Nanobody design against a CPXCG motif-containing cysteine-rich protein

The starting design is a 117-residue nanobody that finds no dependable modelled position on its target, a CPXCG motif-containing cysteine-rich protein from Pseudomonadota. All structures and outcomes here are model-based predictions, and none has been tested experimentally.

Target: MATTIENYFQPGWRDQLHTCAACEWKGSSRAMVMELDEDATEYDCPVCENPMLVVLHPDLAQVRAAAAEGNAEAQEQLDIVASAPRPE

Starting design: QVQLQESGGGLVQAGGSLRLSCAASGSTISNYIMGWYRQAPGKQRELVAVILDGNTRYADSVKGRFTISRDNAKNTVYLQMDSLRPEDTAVYYCNAYNLAVTGVEYWGQGTQVTVSS

The two are predicted to dock like this:
């Protein structure tokens, strides 16, 4: 059963160890097979491709909240949003 | 705004190698999902490779032959293409996708790769 990370800026999710329910491989998302979707990134077991982790992409409210707490990645995302072309 | 400039395309014989570069300006690429796509005449654009946080993903047709990498100090993404085949002939596009703002996406102009038999 895949674990879902709903707060992209949650500390430590990239280093968290997971065990594959199908084949018992153990590792972090750094060693998993990545699959990109529109609003989430899925990480699959590198041995059997069983889905292990789903990380939701942040929305703007989450970016603003993380930036307010001093998260540098979130602050850079706010700068990008401010400069993005959005017709009014 | 991110601007992407591809280079390194050209004509090469089957079995040969090319290295494509995608130089980015306007923002650091470490905040984006970076990717290479290709489009052959009469076909839909297809994913070749993507890189995020050191994780990579490749199309099955290029696994073991192509390698995506990035150099954050140079703000550049690379595609090393080895063991090229005529079916790899296409225009190759660099892409940057922002995680936090759905639909904020940038494309390069494309660079032609032609593999002759």
């Amino acid at each position: 059963m895949a674990t879902t990370i709903e707060n992209y800026f949650q500390p430590g999710w990239r280093d968290q160890l997971h065990t594959c329910a199908a084949c018992e491989w153990k590792g972090s998302s750094r060693a998993m097979v990545m699959e990109l979707d529109e609003d989430a990134t899925e990480y699959d077991c590198p041995v059997c491709e069983n889905p292990m982790l789903v990380v939701l992409h942040p929305d703007l409210a989450q970016v603003r909240a993380a930036a307010a707490e001093g998260n540098a990645e979130a602050q850079e995302q706010l700068d990008i949003v401010a400069s993005a072309p959005r017709p009014e | 705004q991110v601007q992407l400039q591809e280079s390194g395309g050209g004509l090469v014989q089957a079995g040969g190698s090319l290295r494509l570069s995608c130089a980015a300006s306007g923002s650091t690429i470490s905040n984006y999902i970076m990717g290479w796509y290709r489009q052959a005449p009469g076909k839909q654009r297809e994913l070749v490779a993507v890189i995020l946080d050191g994780n990579t993903r490749y199309a099955d047709s290029v696994k073991g032959r192509f390698t995506i990498s990035r150099d954050n100090a140079k703000n550049t993404v690379y595609l090393q293409m080895d063991s090229l085949r005529p079916e790899d002939t296409a225009v190759y596009y660099c892409n940057a996708y922002n995680l936090a703002v759905t639909g904020v996406e940038y494309w390069g102009q494309g660079t032609q790769v032609t593999v002759s038999s």

Numbering runs sequentially along each chain. Substitutions are always in the binder, and each candidate is compared with the template, the best design so far.

1. I33V in CDR1 comes with L52W and D53K in CDR2; the original residues have no reliable contacts. The predicted outcome for engagement of the target is a loss. The candidate also lacks a settled pose, so contacts offer no explanation.

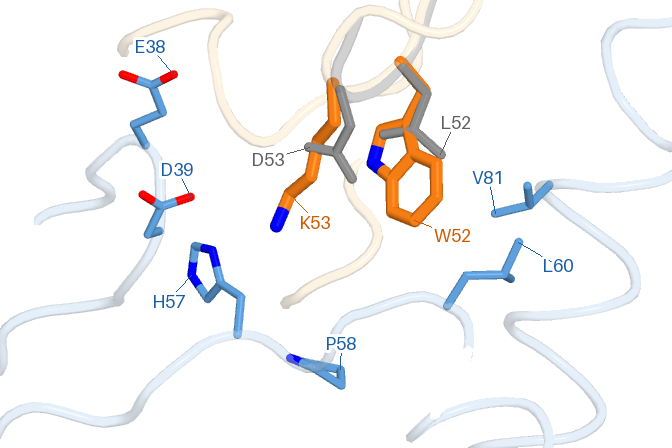
D53K and L52W near target H57, P58 and L60, with the old binder laid onto the new pose (old side chains gray, new ones orange, target residues blue). Only one of the repeated predictions is pictured each time, with dashes for its possible hydrogen bonds; the text follows the consensus of the predictions, so the two can differ.

2. N55I replaces a polar CDR2 residue, as yet without a known partner, with a branched hydrophobe. Adding it should make binding weaker. The pose remains uncertain, leaving the cause open.

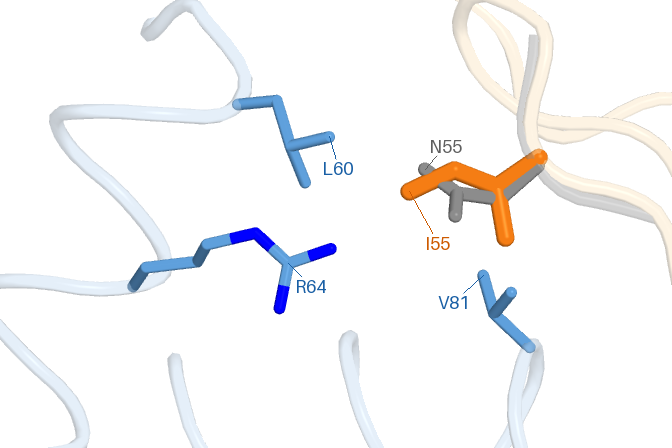
N55I near target L60, R64 and V81, with the old binder laid onto the new pose.

3. D53E lengthens a CDR2 acid and V101P stiffens CDR3, at positions with no established contacts. Predicted binding drops. Again no trustworthy interface emerges.

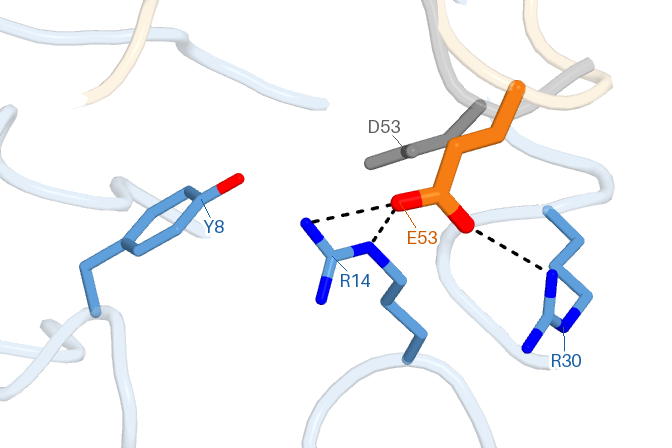
D53E with target Y8, R14 and R30.

4. N55L puts leucine in place of the same unanchored asparagine. It is predicted to be looser than the template. Like isoleucine, it yields no stable placement.

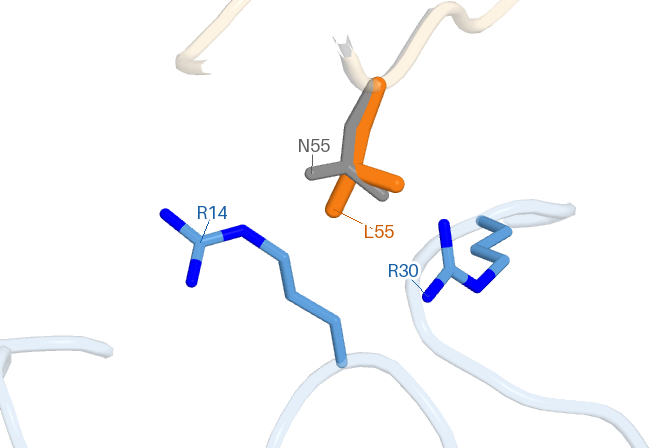
N55L near target R14 and R30, with the old binder laid onto the new pose.

5. N55A trims that asparagine to a methyl group. The predicted outcome is an improvement, and this candidate becomes the template. A defined pose appears, with A55 packing against target M34 and Y43 and making a backbone-to-backbone hydrogen bond with target R30. A small side chain probably lets the two backbones approach, where asparagine, isoleucine and leucine would crowd them.

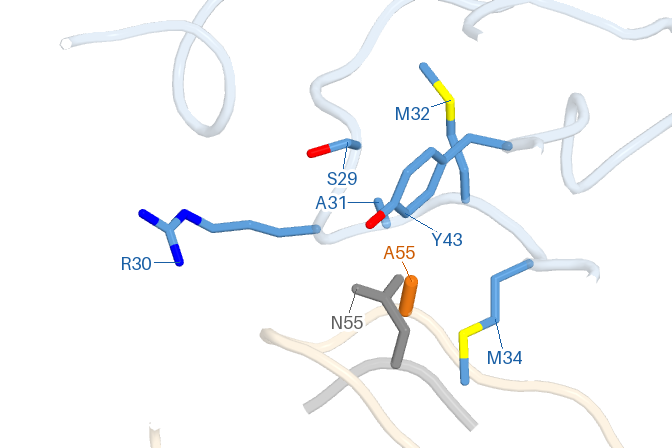
N55A with target R30, M32, M34 and Y43.

6. N31H, D53T and Y97L alter all three CDRs. In the template, N31 hydrogen-bonds to target E76, D53 forms a salt bridge with target R14, and Y97 rests on target L36. Together the substitutions should make binding much weaker. The pose becomes unreliable. Losing the charge pair is one plausible cause, but the three effects cannot be separated.

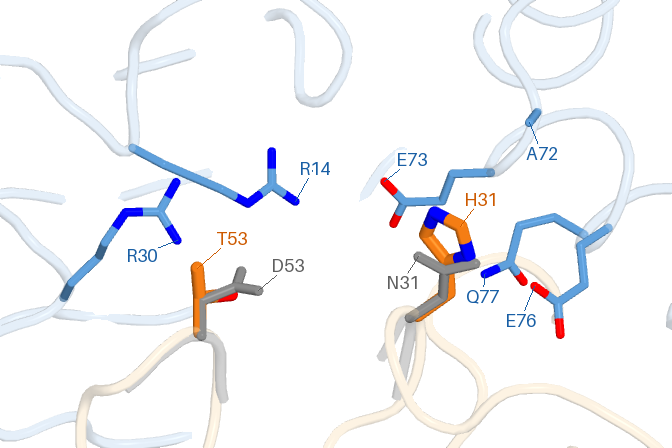
N31H and D53T near target R14, R30 and E76, with the variant laid onto the earlier design's pose.

7. G54D adds an acid where the CDR2 glycine only grazes target R30. Predicted binding drops. D54 packs against that arginine and forms a salt bridge with it, so the contacts do not explain the loss. The loop may need glycine's backbone freedom, or may tolerate a second acid beside D53 poorly.

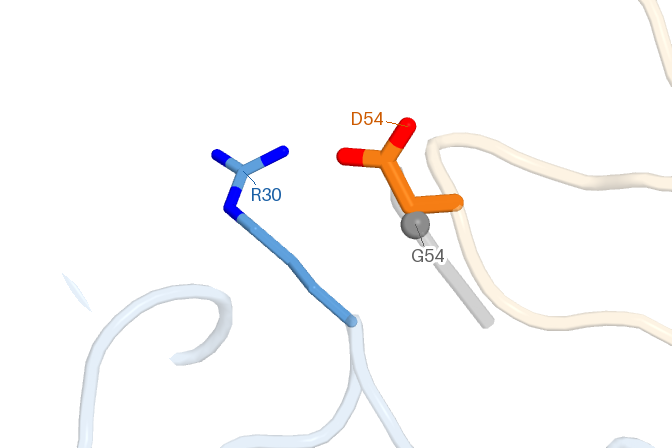
G54D with target R30.

8. L52Y in CDR2 joins N98L and A100P in CDR3. Beforehand, L52 lies against target M34, N98 hydrogen-bonds to target Q77 and touches I80, and A100 contacts target Q77. The candidate is predicted to be tighter, and all three substitutions carry forward. Y52 keeps the methionine contact and adds hydrogen bonds to target Y8 and R14. L98 stays on target I80 without the hydrogen bond, P100 meets target H57, and D53 gains a salt bridge to target R30. Binder Y32 and V101 lose contact with target I80 and V81, respectively. Tyrosine's combination of ring and hydroxyl seems suited to this mixed surface, and proline may steady CDR3, though no substitution is isolated.

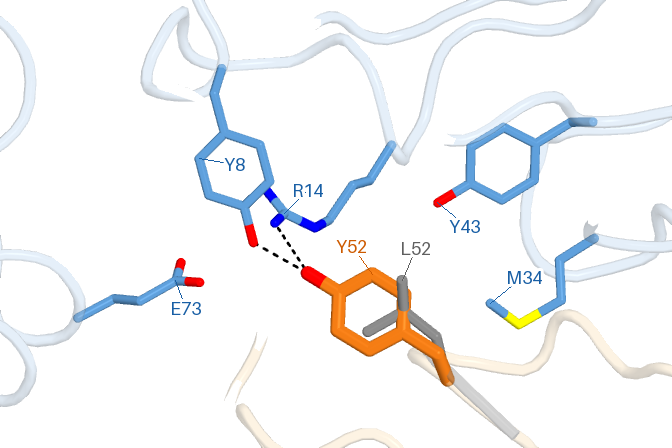
L52Y with target Y8, R14, M34 and Y43.

9. A55L is combined with L99Y and T102D in CDR3. In the template, A55 sits by target R30, M34 and Y43; L99 touches target Y8 and makes a backbone hydrogen bond with Q77; and T102 packs against target Q77 and V81. The predicted outcome is a large loss. No dependable pose survives. Crowding at 55 would agree with the earlier candidates, although a larger ring at 99 or a charge beside target V81 could also contribute.

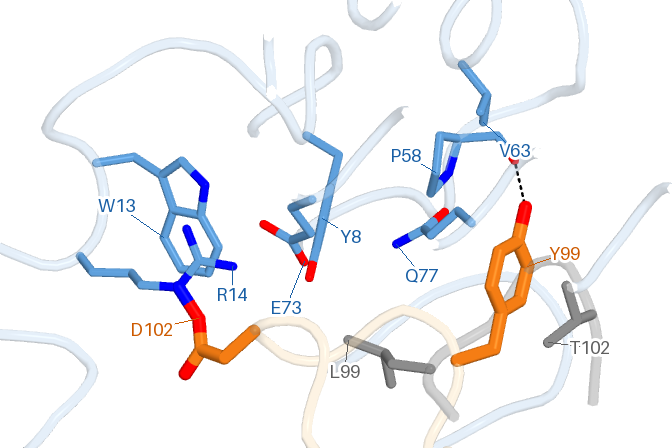
L99Y and T102D with target Y8, P58, E73 and Q77.

10. Y32F removes a CDR1 hydroxyl from a residue that hydrogen-bonds to target E76, while V101L enlarges a CDR3 residue touching target P58 and V63. Adding the pair should make binding much tighter, and the candidate becomes the template. F32 now packs against target I80. L101 reaches target L60, V63, Q77 and V81, with a backbone hydrogen bond to Q77. Binder N31 also picks up target I80, and binder R57 picks up target V33. Fuller coverage of the nonpolar helical surface is the likely reason, with the credit undivided between the two substitutions.

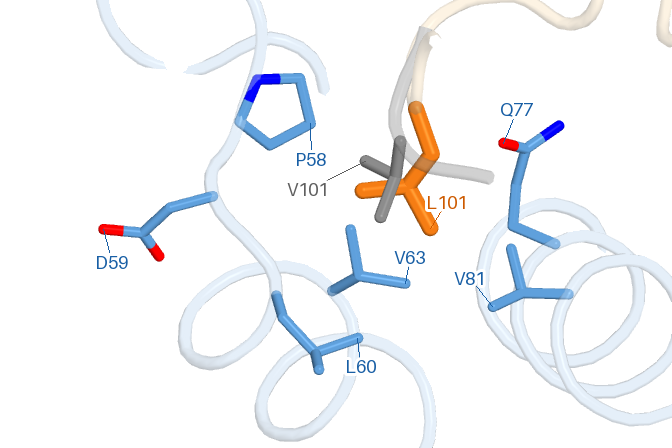
V101L with target L60, V63, Q77 and V81.

11. D53Q, L99E and P100D remove an acid from CDR2 and add two to CDR3. D53 pairs with target R14 and R30, L99 lies on target H57 with a backbone hydrogen bond to Q77, and P100 contacts target Y8, P58 and Q77. Predicted binding drops sharply. The pose is no longer reliable. Glutamine cannot form the salt bridges, and burying two carboxylates in place of nonpolar groups is probably costly.

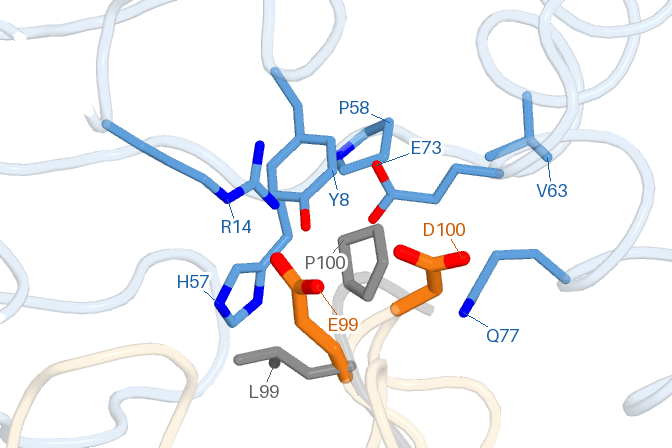
P100D and L99E near target Y8, H57, P58 and Q77, with the variant laid onto the earlier design's pose.

12. F32V shrinks the residue resting on target I80, and D53E lengthens the acid bridging target R14 and R30. The candidate is predicted to be far looser than the template. V32 has no lasting contact, and E53 retains only target R14. Binder S30 and N31 gain hydrogen bonds, but N31 leaves target I80, binder V104 leaves target A84, and L101 loses its backbone hydrogen bond. The new polar contacts apparently cannot make up for these losses.

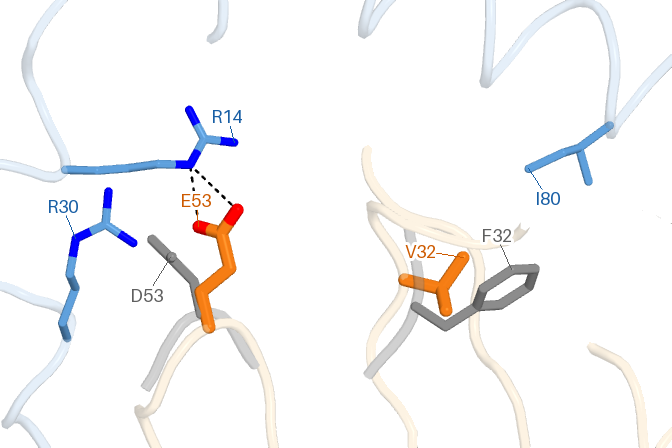
D53E and F32V with target R14, R30 and I80.

13. D53K reverses the charge facing the two target arginines, and L99N makes the residue on target H57 polar. The predicted outcome is a large loss. K53 places a positive charge close to target R14, while N99 only brushes target H57, P58 and Q77. Binder I33 also comes away from target M34. Repulsion and poorer packing probably both contribute.

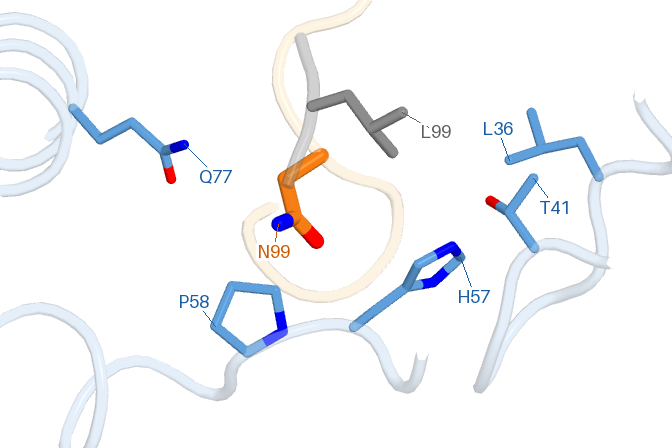
L99N with target H57, P58 and Q77.

14. I51L and L101I exchange isomers. I51 in CDR2 scarcely reaches target M34, whereas L101 covers target L60, V63, Q77 and V81. Adding these substitutions should make binding much weaker. L51 remains marginal, but I101 trades all four partners for target P58 and D59, and L99 loses its backbone hydrogen bond. Branching next to the backbone, as in the original valine, may fit this site poorly, though an effect of I51L cannot be excluded.

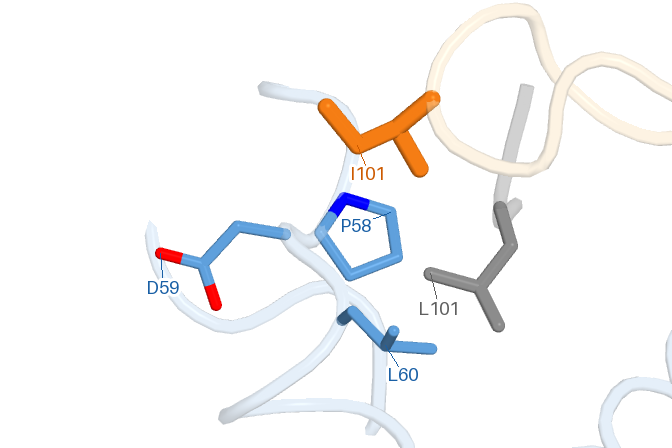
L101I near target P58, D59 and L60, with the old binder laid onto the new pose.

15. L99Q and L101W replace the leucine on target H57 and the leucine among the target's helices, both of which make backbone hydrogen bonds with target Q77. Predicted binding drops steeply. Q99 hydrogen-bonds to target Y8 instead. W101 keeps the leucine's partners and adds target P58, yet binder N31, I33 and R57 lose contact with target I80, M34 and V33, respectively. The bulky ring may shift the whole binder, or the polar residue at 99 may be responsible.

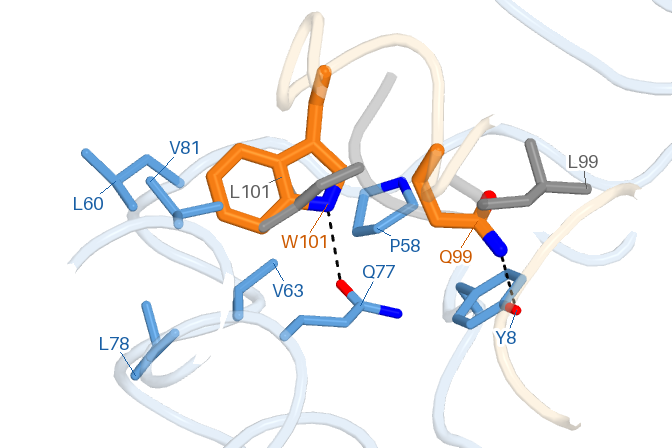
L101W and L99Q with target Y8, L60, V63, Q77 and V81.

16. V50M lengthens a CDR2 residue touching target M34, and P100W replaces the proline against target Y8, P58 and Q77. The candidate is predicted to be looser than the template. M50 keeps its partner, and W100 packs against target P58, V63 and Q77, hydrogen-bonding to the last. However, binder I33 and R57 lose target M34 and V33, and L99 loses its backbone hydrogen bond. The added bulk plausibly disturbs the fit elsewhere.

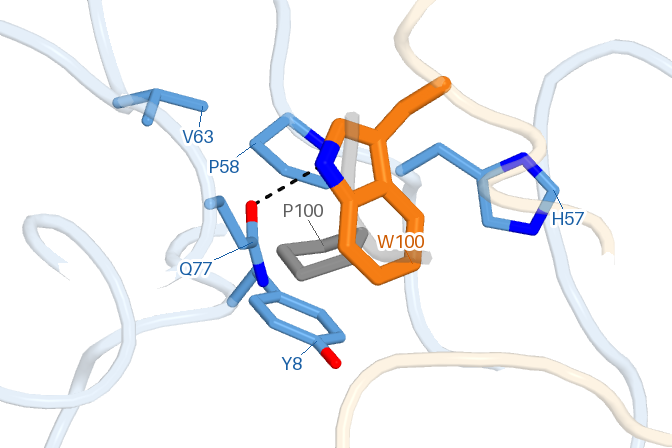
P100W near target Y8, P58, V63 and Q77, with the old binder laid onto the new pose.

The best design overall is candidate 10, carrying Y32F, L52Y, N55A, N98L, A100P and V101L. It has a well-defined modelled interface and is predicted to bind far better than the start.

Final design: QVQLQESGGGLVQAGGSLRLSCAASGSTISNFIMGWYRQAPGKQRELVAVIYDGATRYADSVKGRFTISRDNAKNTVYLQMDSLRPEDTAVYYCNAYLLPLTGVEYWGQGTQVTVSS

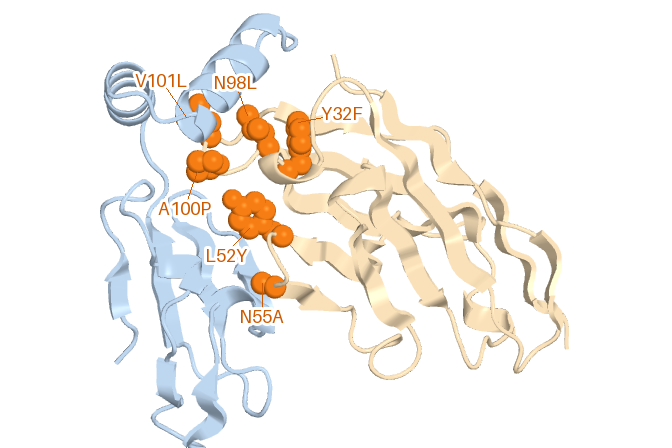
The final complex, with the target pale blue, the binder pale orange and side chains that differ from the start as orange spheres.

The predictions favor a binder that grips two regions of this target. Along the strand containing target M34, CDR2 needs a close approach: a small residue at 55, the only position where a single substitution improves predicted binding, and backbone hydrogen bonds from T56 to target M32 and M34. Binder I33, V50 and Y52 cover that methionine, while I33 and Y97 cover target L36. Nearby, the favored arrangement has tyrosine at 52 reaching target Y8, aspartate at 53 pairing with target R14 and R30, and glycine at 54. Framework K63 adds a salt bridge to target E49.

On the target's helices and adjoining loop, the predictions favor well-fitted nonpolar side chains: F32 and L98 on target I80, L99 on target H57, P100 on target Y8 and P58, and L101 among target L60, V63, Q77 and V81. They disfavor bulk at 55, an acid at 54, any tested replacement of D53, polar residues at 99, valine at 32, isoleucine at 101, and tryptophan at 100 or 101. Most of these preferences come from combined substitutions and are correspondingly tentative. A new salt bridge or hydrogen bond does not by itself improve predicted binding, so each is best judged by whether both regions stay seated.